# Designing an antibody Fv against a MaoC-like protein

The target is a MaoC-like domain-containing protein, and the binder is an antibody Fv, a pair of heavy-chain and light-chain variable domains.

Target sequence: MTITYDSVSVGDALPPHTSAPISRHTLALYCGASGDHNPIHVDSDFARSSGMPDVFAHGMLSMAFLAQLLTKWVPQEQIRHWGVRFTSITPVQVKVQCTGKVIEKFEADGERRVRLEITAATDKGQQTLAGDAIVALP

Starting design: VH: EVKLVESEGGLVQPGSSMKFSCTASGFYIIEGSNAWVRQVPGKGLEWVANIEPGGGNSDYLDSLKSRFIISRDNAKNILYLQMSSLKSEDTATYYCARDDGDKGYAYWGQGTTLTVSS VL: DIVMTQSQKFMSTSVGDRVSVTCKASQNIGSYLAWYQQKPGQSPKALIYSASNRFSGVPDRFTGSGSGTDFTLTINNVQSEDLAYFCQQYRGRQSTFGGGTKLEIK

This is the structural model for those sequences.
């Protein structure tokens, strides 16, 4: 189904996206694949010696789950901008719950666009990412 | 119980350096964002700097970024503000605050006063 | 950067009154707005988050409303300790505060 500008209203929610629980195995695989080898993400002894109760997800991994909210909604080529700020760590073994809401409809550069408020939170209710996106809609 | 306690303030001359610490208890300082906010007596609040969770980046008020450094010691659970090349306009009460994401700054320290005067 | 404007710097009022403190954002911040109370010689105290949600322990005489660019803190039954109120946006990379509104109690 193609999402169109006229089919969307301010206040509309995007289909939510929830990750599987972030396993230690996932963090190990992501460590290798991403090249972010910081031991705080994979070595529980190191994390505890650094003042943490346990390892936590790489920031870029949590961003990837939030990006899937957008790419499941529209083709990647329609995303004009997106960005986030990190508000809390994403602990190991949580699910990442991603949500989005249309907050503005506008035209720019001869193109009809929407602005989205996008958010990631753990399944225990802690927000981890706060962000926005601009998406072109036909 | 969440608590934030700033180090003792002081009187310094222009051009001097000063470092404030903020000792946190009741939470792990690395788990969330933390900020410094200042207030000139009788005036409004001005955001100074923020440090992201998990060893993330720091961000600063543009006019201060060449002179101020936010940092933390995760093992001691302490947030720092290093201030250099101090000017009289840096005279203010400095607060540390916990950035609670969708809940704004829920917890503040009691504040510490810097006076920069010749 | 996002500028927060509290156009009323001072408001005269009396104990028991109802007052509305306004705050305008220079761009759409959704609901990422908080309200703080500050008494003389004290640090700011959080009242409202996400534009309309009261923090635990905050009396229900404080009500937040608005979204996008225009926000209001309504204070019912003004009391003698109600002195200064600041809004804060925390949507952008850098947080910013309004200039504040002081209540002058008669």
């Amino acid at each position: 189904m193609t999402i169109t500008y006229d089919s969307v209203s301010v206040g509309d929610a995007l289909p939510p996206h929830t990750s599987a629980p972030i396993s230690r195995h996932t963090l190990a695989l992501y460590c290798g694949a991403s090249g972010d080898h910081n031991p705080i993400h994979v070595d529980s002894d190191f994390a505890r010696s650094s003042g943490m109760p346990d390892v936590f997800a790489h920031g870029m991994l949590s961003m990837a789950f939030l990006a899937q909210l957008l790419t499941k909604w529209v083709p990647q080529e329609q995303i004009r901008h997106w960005g986030v700020r990190f508000t809390s760590i994403t602990p190991v073994q949580v699910k990442v719950q991603c949500t989005g809401k249309v907050i503005e409809k506008f035209e720019a550069d001869g193109e009809r666009r929407v602005r989205l408020e996008i958010t990631a939170a753990t399944d225990k209710g802690q927000q981890t990412l706060a962000g926005d996106a601009i998406v072109a809609l036909p | 119980e969440v608590k934030l306690v700033e180090s003792e303030g002081g009187l310094v001359q222009p051009g001097s350096s000063m470092k404030f610490s903020c000792t946190a208890s009741g939470f792990y300082i690395i788990e969330g964002s933390n900020a410094w906010v200042r207030q000139v007596p009788g005036k409004g609040l001005e955001w100074v700097a923020n440090i992201e969770p998990g060893g993330g980046n720091s961000d600063y008020l543009d006019s201060l970024k060449s002179r101020f450094i936010i940092s933390r010691d995760n093992a001691k659970n302490i947030l720092y503000l290093q201030m250099s090349s101090l000017k009289s306009e840096d005279t203010a009460t400095y607060y540390c605050a916990r950035d609670d994401g969708d809940k704004g700054y829920a917890y503040w320290g009691q504040g510490t006063t810097l006076t920069v005067s010749s | 950067d996002i500028v927060m404007t509290q156009s009323q710097k001072f408001m005269s009022t009396s104990v028991g009154d109802r007052v509305s403190v306004t705050c305008k954002a220079s761009q759409n911040i959704g609901s990422y707005l908080a309200w703080y109370q500050q008494k003389p010689g004290q640090s700011p105290k959080a009242l409202i988050y996400s534009a309309s949600n009261r923090f635990s322990g905050v009396p229900d005489r404080f009500t937040g409303s608005g979204s996008g660019t225009d926000f209001t803190l309504t204070i019912n039954n003004v009391q003698s300790e109600d002195l200064a109120y600041f809004c804060q946006q925390y949507r952008g990379r850098q947080s910013t505060f309004g200039g504040g509104t002081k209540l002058e109690i008669k």

Numbering is sequential along each chain, not by an antibody scheme. The target's site includes a loop at Gly51 to Pro53, a strand and loop from Arg85 to Ile89, and a patch around Glu117, Gln127 and Asp132.

All structures and binding effects here are computed predictions, with no experimental measurement behind them. Each variant is compared with the baseline, the best design so far.

## 1. Heavy-chain Ser33Tyr

What Ser33Tyr produces is weaker predicted binding. In CDR-H1, the serine only grazes target Phe86 and Thr87. With tyrosine the complex cannot be modelled reliably, so its contacts are unknown, but the ring may be too large to sit beside this strand.

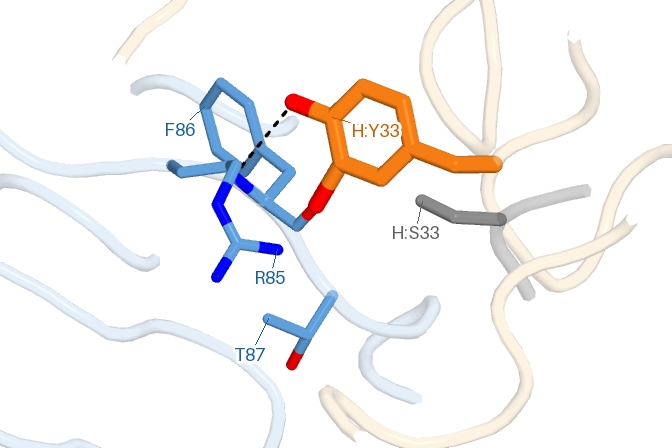
Heavy-chain Ser33Tyr, with the old side chain in gray, the new in orange, and target Arg85, Phe86 and Thr87 in blue. Throughout, dashed lines are the polar contacts of just the one model drawn; some don't hold up in repeat predictions, and the text doesn't count them.

## 2. Light-chain Arg91Pro

If you make Arg91Pro in CDR-L3, predicted binding goes down. The arginine lies against target Gly131 and Asp132, hydrogen bonding to the backbone of the former and forming a salt bridge with the latter. The variant has no dependable placement. Proline cannot supply these bonds and also restricts the backbone, and either could matter.

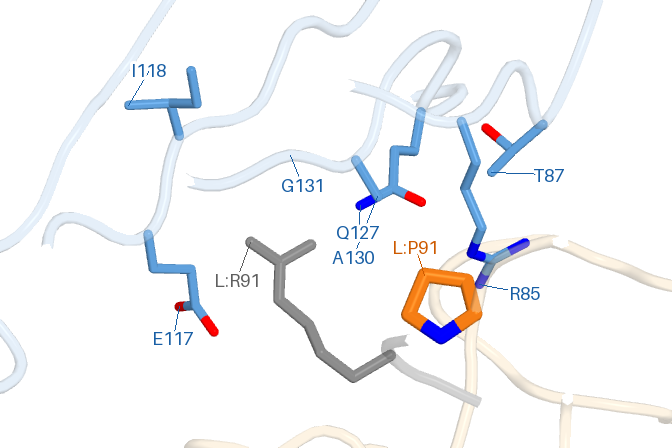
Light-chain Arg91Pro, overlaid on the earlier design's pose, near target Arg85, Glu117, Ala130 and Gly131.

## 3. Light-chain Ser31Asp

As a variant of the baseline, Ser31Asp is predicted to be a weaker binder. This CDR-L1 serine lightly touches target Glu117. The variant's position on the target is uncertain, but repulsion between aspartate and glutamate is a reasonable inference.

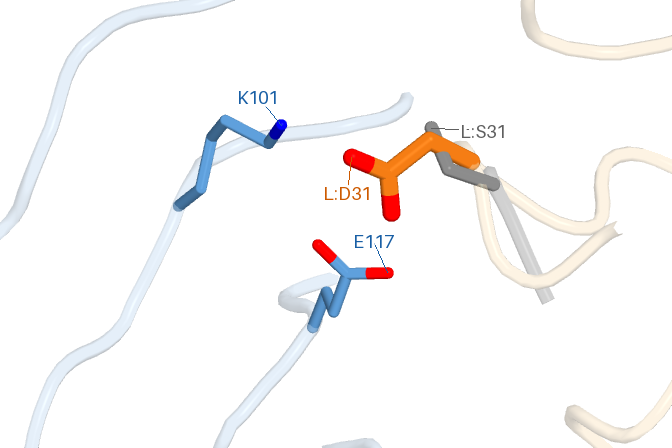
Light-chain Ser31Asp with target Lys101 and Glu117.

## 4. Light-chain Arg91Asn

Arg91Asn produces weaker predicted binding. Asparagine can hydrogen bond, but it lacks the length and charge that arginine brings to target Gly131 and Asp132, and no trustworthy complex emerges. Since asparagine and proline both fall short, losing arginine's side chain is a likelier cause than proline's rigidity alone.

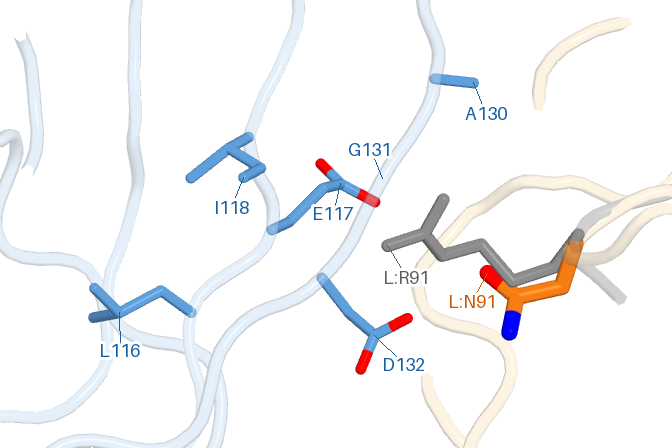
Light-chain Arg91Asn, overlaid on the earlier design's pose, near target Glu117, Gly131 and Asp132.

## 5. Light-chain Tyr90Met

If you make Tyr90Met, computed binding goes down. This CDR-L3 tyrosine hydrogen bonds to target Arg85 through its backbone, which methionine could also do, so the contact does not explain the loss. The variant cannot be placed with confidence. Perhaps the ring helps hold the loop in shape.

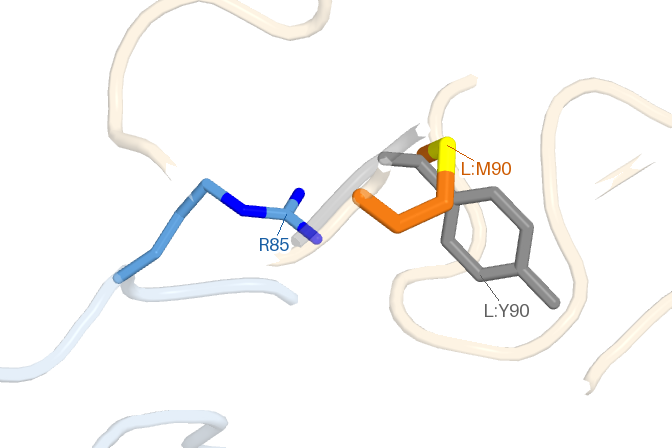
Light-chain Tyr90Met with target Arg85.

## 6. Heavy-chain Glu31Met

Compared with the baseline, Glu31Met is predicted to be a far stronger binder. In CDR-H1, the glutamate rests against target Met52 and Ile89, and its backbone hydrogen bonds to that of Ile89. Methionine keeps all of this and also reaches target Pro53. These neighbors are nonpolar, so a flexible hydrophobic side chain probably suits them better than a charge that must shed water.

Elsewhere, heavy-chain Glu52 gains a hydrogen bond to the backbone of target Phe86, and heavy-chain Pro53 meets target Ile89. Light-chain Arg91 loses its packing and salt bridge with target Asp132, which suggests that this ion pair is dispensable. Glu31Met is carried forward.

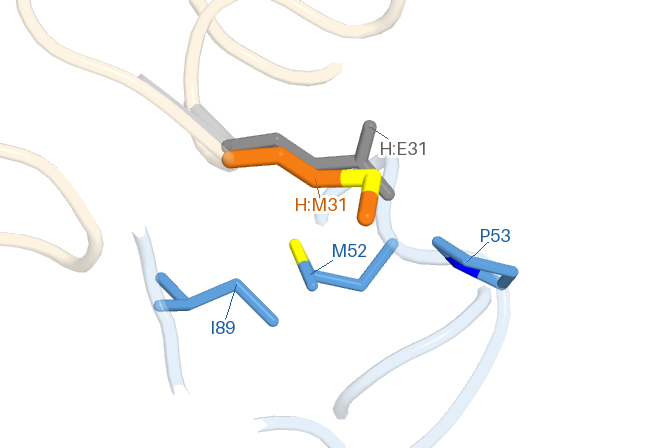
Heavy-chain Glu31Met with target Met52, Pro53 and Ile89.

## 7. Heavy-chain Tyr28Trp

What Tyr28Trp produces is weaker modelled binding. The CDR-H1 tyrosine sits against target Gly51 and Pro53, whereas tryptophan only brushes them. Heavy-chain Pro53 also loses contact with target Ile89. The larger ring apparently fits this loop less well, a reminder that more hydrophobic surface need not mean more contact.

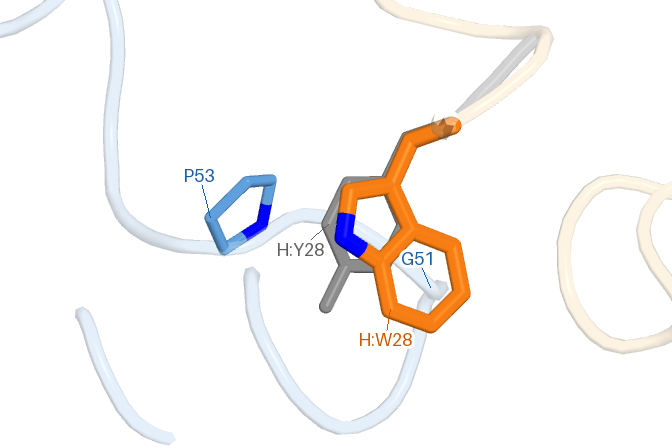
Heavy-chain Tyr28Trp with target Gly51 and Pro53.

## 8. Light-chain Tyr32Arg

If you make Tyr32Arg in CDR-L1, predicted binding stays about the same. Tyrosine lies against target Glu117 and Ala130 and hydrogen bonds to Gln127. Arginine loses that bond but extends the packing to target Gly131, forms a salt bridge with Glu117, and hydrogen bonds to Thr119 and the backbones of Ile118 and Gly131.

Light-chain Ser31 gains hydrogen bonds to target Glu117, and heavy-chain Ser33 settles against target Thr87. However, heavy-chain Ser33 and Glu52 lose their bonds to the target's Phe86 backbone, and the backbone of light-chain Arg91 releases target Arg85. Gains and losses seem to cancel, and the baseline keeps its tyrosine.

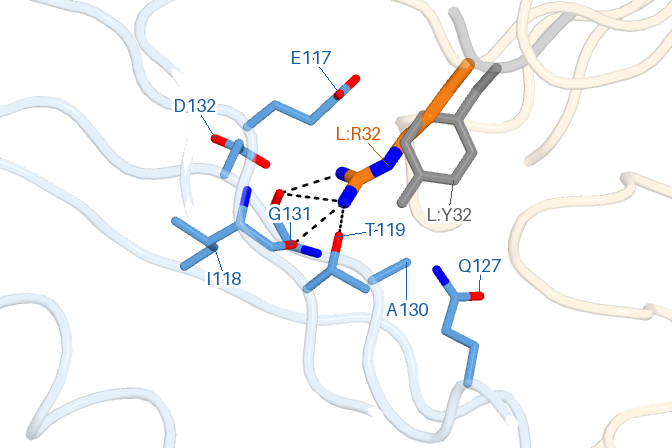
Light-chain Tyr32Arg with target Glu117, Ile118, Thr119, Gln127, Ala130 and Gly131.

## 9. Light-chain Tyr32Asn

As a variant of the baseline, Tyr32Asn is expected to be a weaker binder. Asparagine hardly reaches target Glu117 and gives up tyrosine's contacts with Ala130 and Gln127. The backbones of light-chain Arg91 and Gly92 lose their bonds to target Arg85, and heavy-chain Pro53 parts from target Ile89. Since tyrosine and arginine both serve here, reach may matter more than aromaticity.

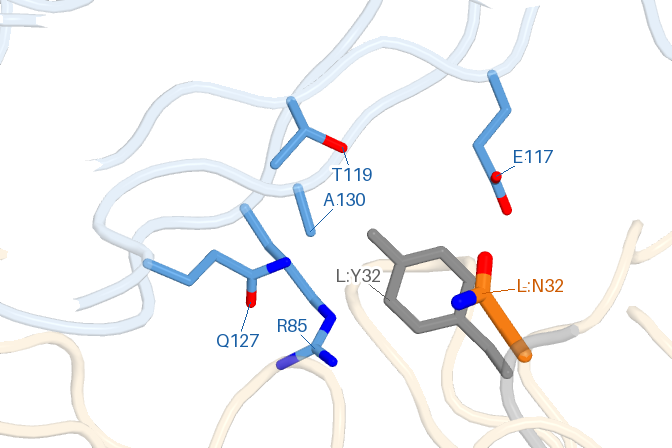
Light-chain Tyr32Asn with target Arg85, Glu117, Gln127 and Ala130.

## 10. Heavy-chain Ser33His

Ser33His produces far weaker predicted binding. In the present baseline, the serine's hydroxyl hydrogen bonds to the backbone of target Phe86, while its backbone pairs with that of target Thr87. Histidine, like tyrosine earlier, yields no reliable complex. Both results suggest that this close approach leaves no room for a ring.

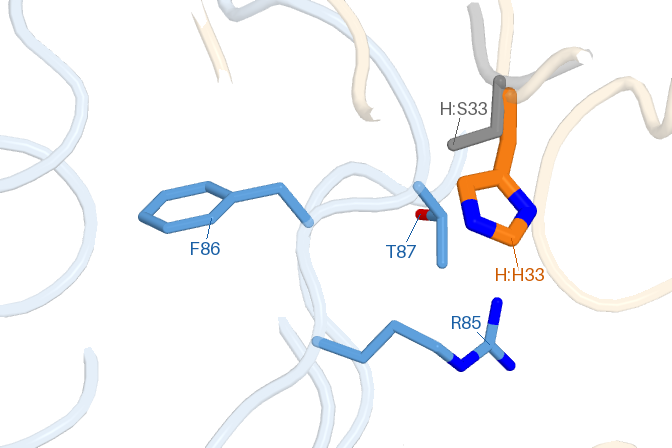
Heavy-chain Ser33His with target Arg85, Phe86 and Thr87.

## 11. Heavy-chain Glu52Leu

If you make Glu52Leu in CDR-H2, predicted binding drops sharply. Glutamate presses against target Phe86 and hydrogen bonds to its backbone. Leucine might seem a natural partner for phenylalanine, but its side chain cannot make that bond. This explanation is tentative, because the variant's binding geometry is unresolved.

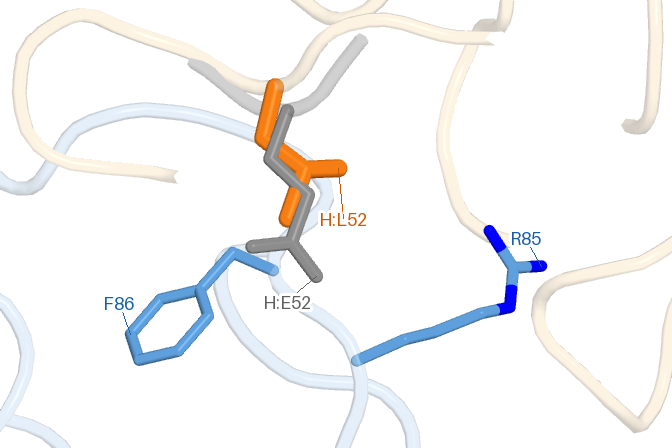
Heavy-chain Glu52Leu, overlaid on the earlier design's pose, near target Arg85 and Phe86.

## 12. Heavy-chain Glu52Asn

Relative to the baseline, Glu52Asn is predicted to be a far weaker binder. Again the new contacts cannot be trusted, but polarity alone appears insufficient. Leucine and asparagine are both shorter than glutamate and neutral, so engaging the backbone of target Phe86 may require glutamate's length, its charge or both.

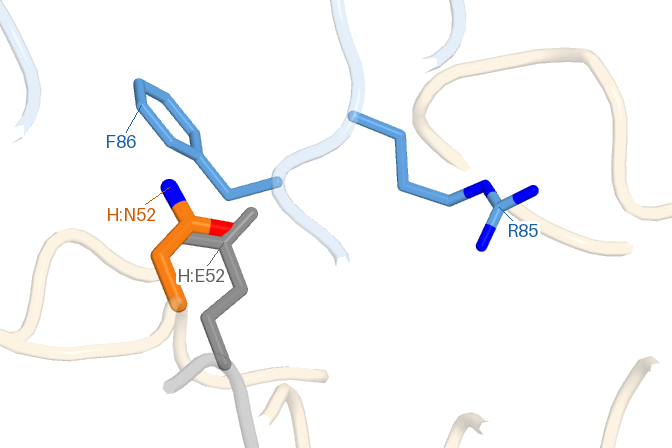
Heavy-chain Glu52Asn with target Arg85 and Phe86.

## 13. Heavy-chain Gly32Leu

What Gly32Leu produces is tighter predicted binding. The CDR-H1 glycine only skims target Thr87 and Ser88, while leucine packs against Ser88. It probably fills space that glycine leaves empty, outweighing the lost contact between heavy-chain Pro53 and target Ile89. Gly32Leu joins Glu31Met in the baseline.

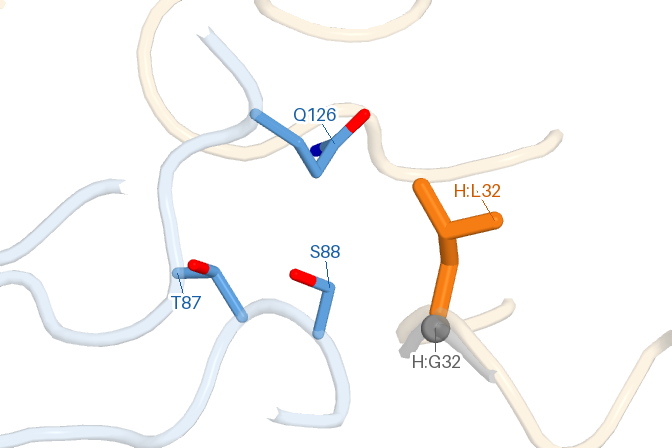
Heavy-chain Gly32Leu with target Thr87, Ser88 and Gln126.

## 14. Light-chain Ile29Ala

If you make Ile29Ala in CDR-L1, computed binding goes up. Isoleucine has only marginal contact with target Glu117, and alanine makes no lasting contact with the target. Nearby light-chain Ser31, however, gains a hydrogen bond to that glutamate. The benefit is probably indirect, with the smaller side chain letting the loop settle differently. This mutation is also kept.

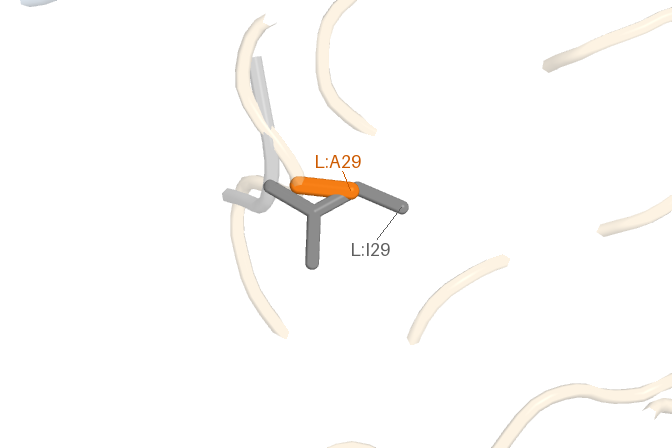
Light-chain Ile29Ala, with no target residue close enough to draw.

## 15. Heavy-chain Gly55Lys

As a variant of the baseline, Gly55Lys is predicted to be a far weaker binder. Neither residue touches the target consistently, so contacts do not explain the result. Glycine allows backbone angles that other residues disfavor, and CDR-H2 may depend on that freedom.

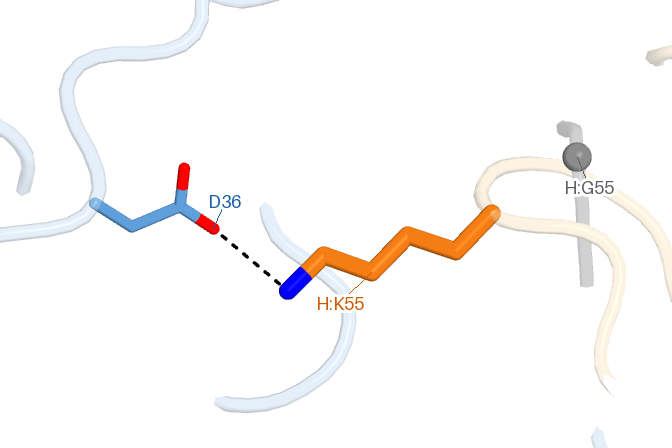
Heavy-chain Gly55Lys with target Asp36.

## The final design

The best design combines heavy-chain Glu31Met/Gly32Leu with light-chain Ile29Ala. It is predicted to bind far better than the starting design, and its interface is modelled with confidence.

Final sequence: VH: EVKLVESEGGLVQPGSSMKFSCTASGFYIIMLSNAWVRQVPGKGLEWVANIEPGGGNSDYLDSLKSRFIISRDNAKNILYLQMSSLKSEDTATYYCARDDGDKGYAYWGQGTTLTVSS VL: DIVMTQSQKFMSTSVGDRVSVTCKASQNAGSYLAWYQQKPGQSPKALIYSASNRFSGVPDRFTGSGSGTDFTLTINNVQSEDLAYFCQQYRGRQSTFGGGTKLEIK

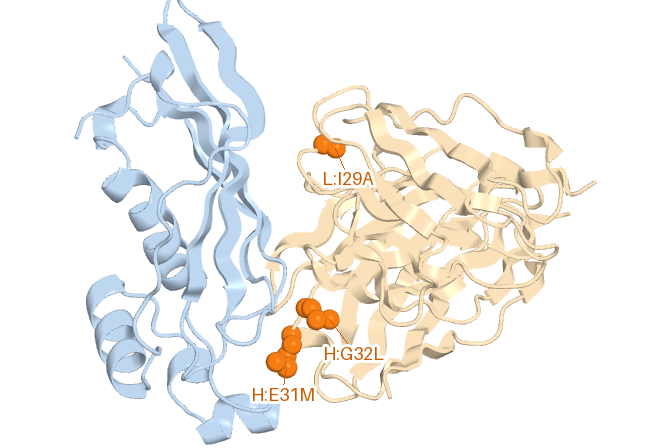
The whole final complex, with the target in pale blue, the binder in pale orange, and side chains that differ from the start as orange spheres.

## What this target wants from a binder

On the heavy chain, the predictions favor hydrophobic packing beside a closely fitted set of backbone contacts. Met31 covers target Pro53 and Ile89, Leu32 meets target Ser88, and Tyr28 and Ile30 rest on target Pro53 and Met52, respectively. Small, polar Ser33 and longer, acidic Glu52 bond to the target's Phe86 backbone, while heavy-chain Pro53 lies along target Phe86 to Ser88.

On the light chain, they favor small Ala29, neutral Ser31 facing target Glu117, and a long side chain at position 32, either tyrosine or arginine. The backbone of Tyr90 to Gly92 holds target Arg85. Tyr90 and Arg91 fare better than their tested replacements, although Arg91 ends up near the like charge of target Arg115.

The predictions argue against rings at heavy-chain 33, shorter neutral residues at 52, tryptophan at 28 and lysine in place of Gly55. On the light chain, they disfavor aspartate at 31 and a short side chain such as asparagine at 32.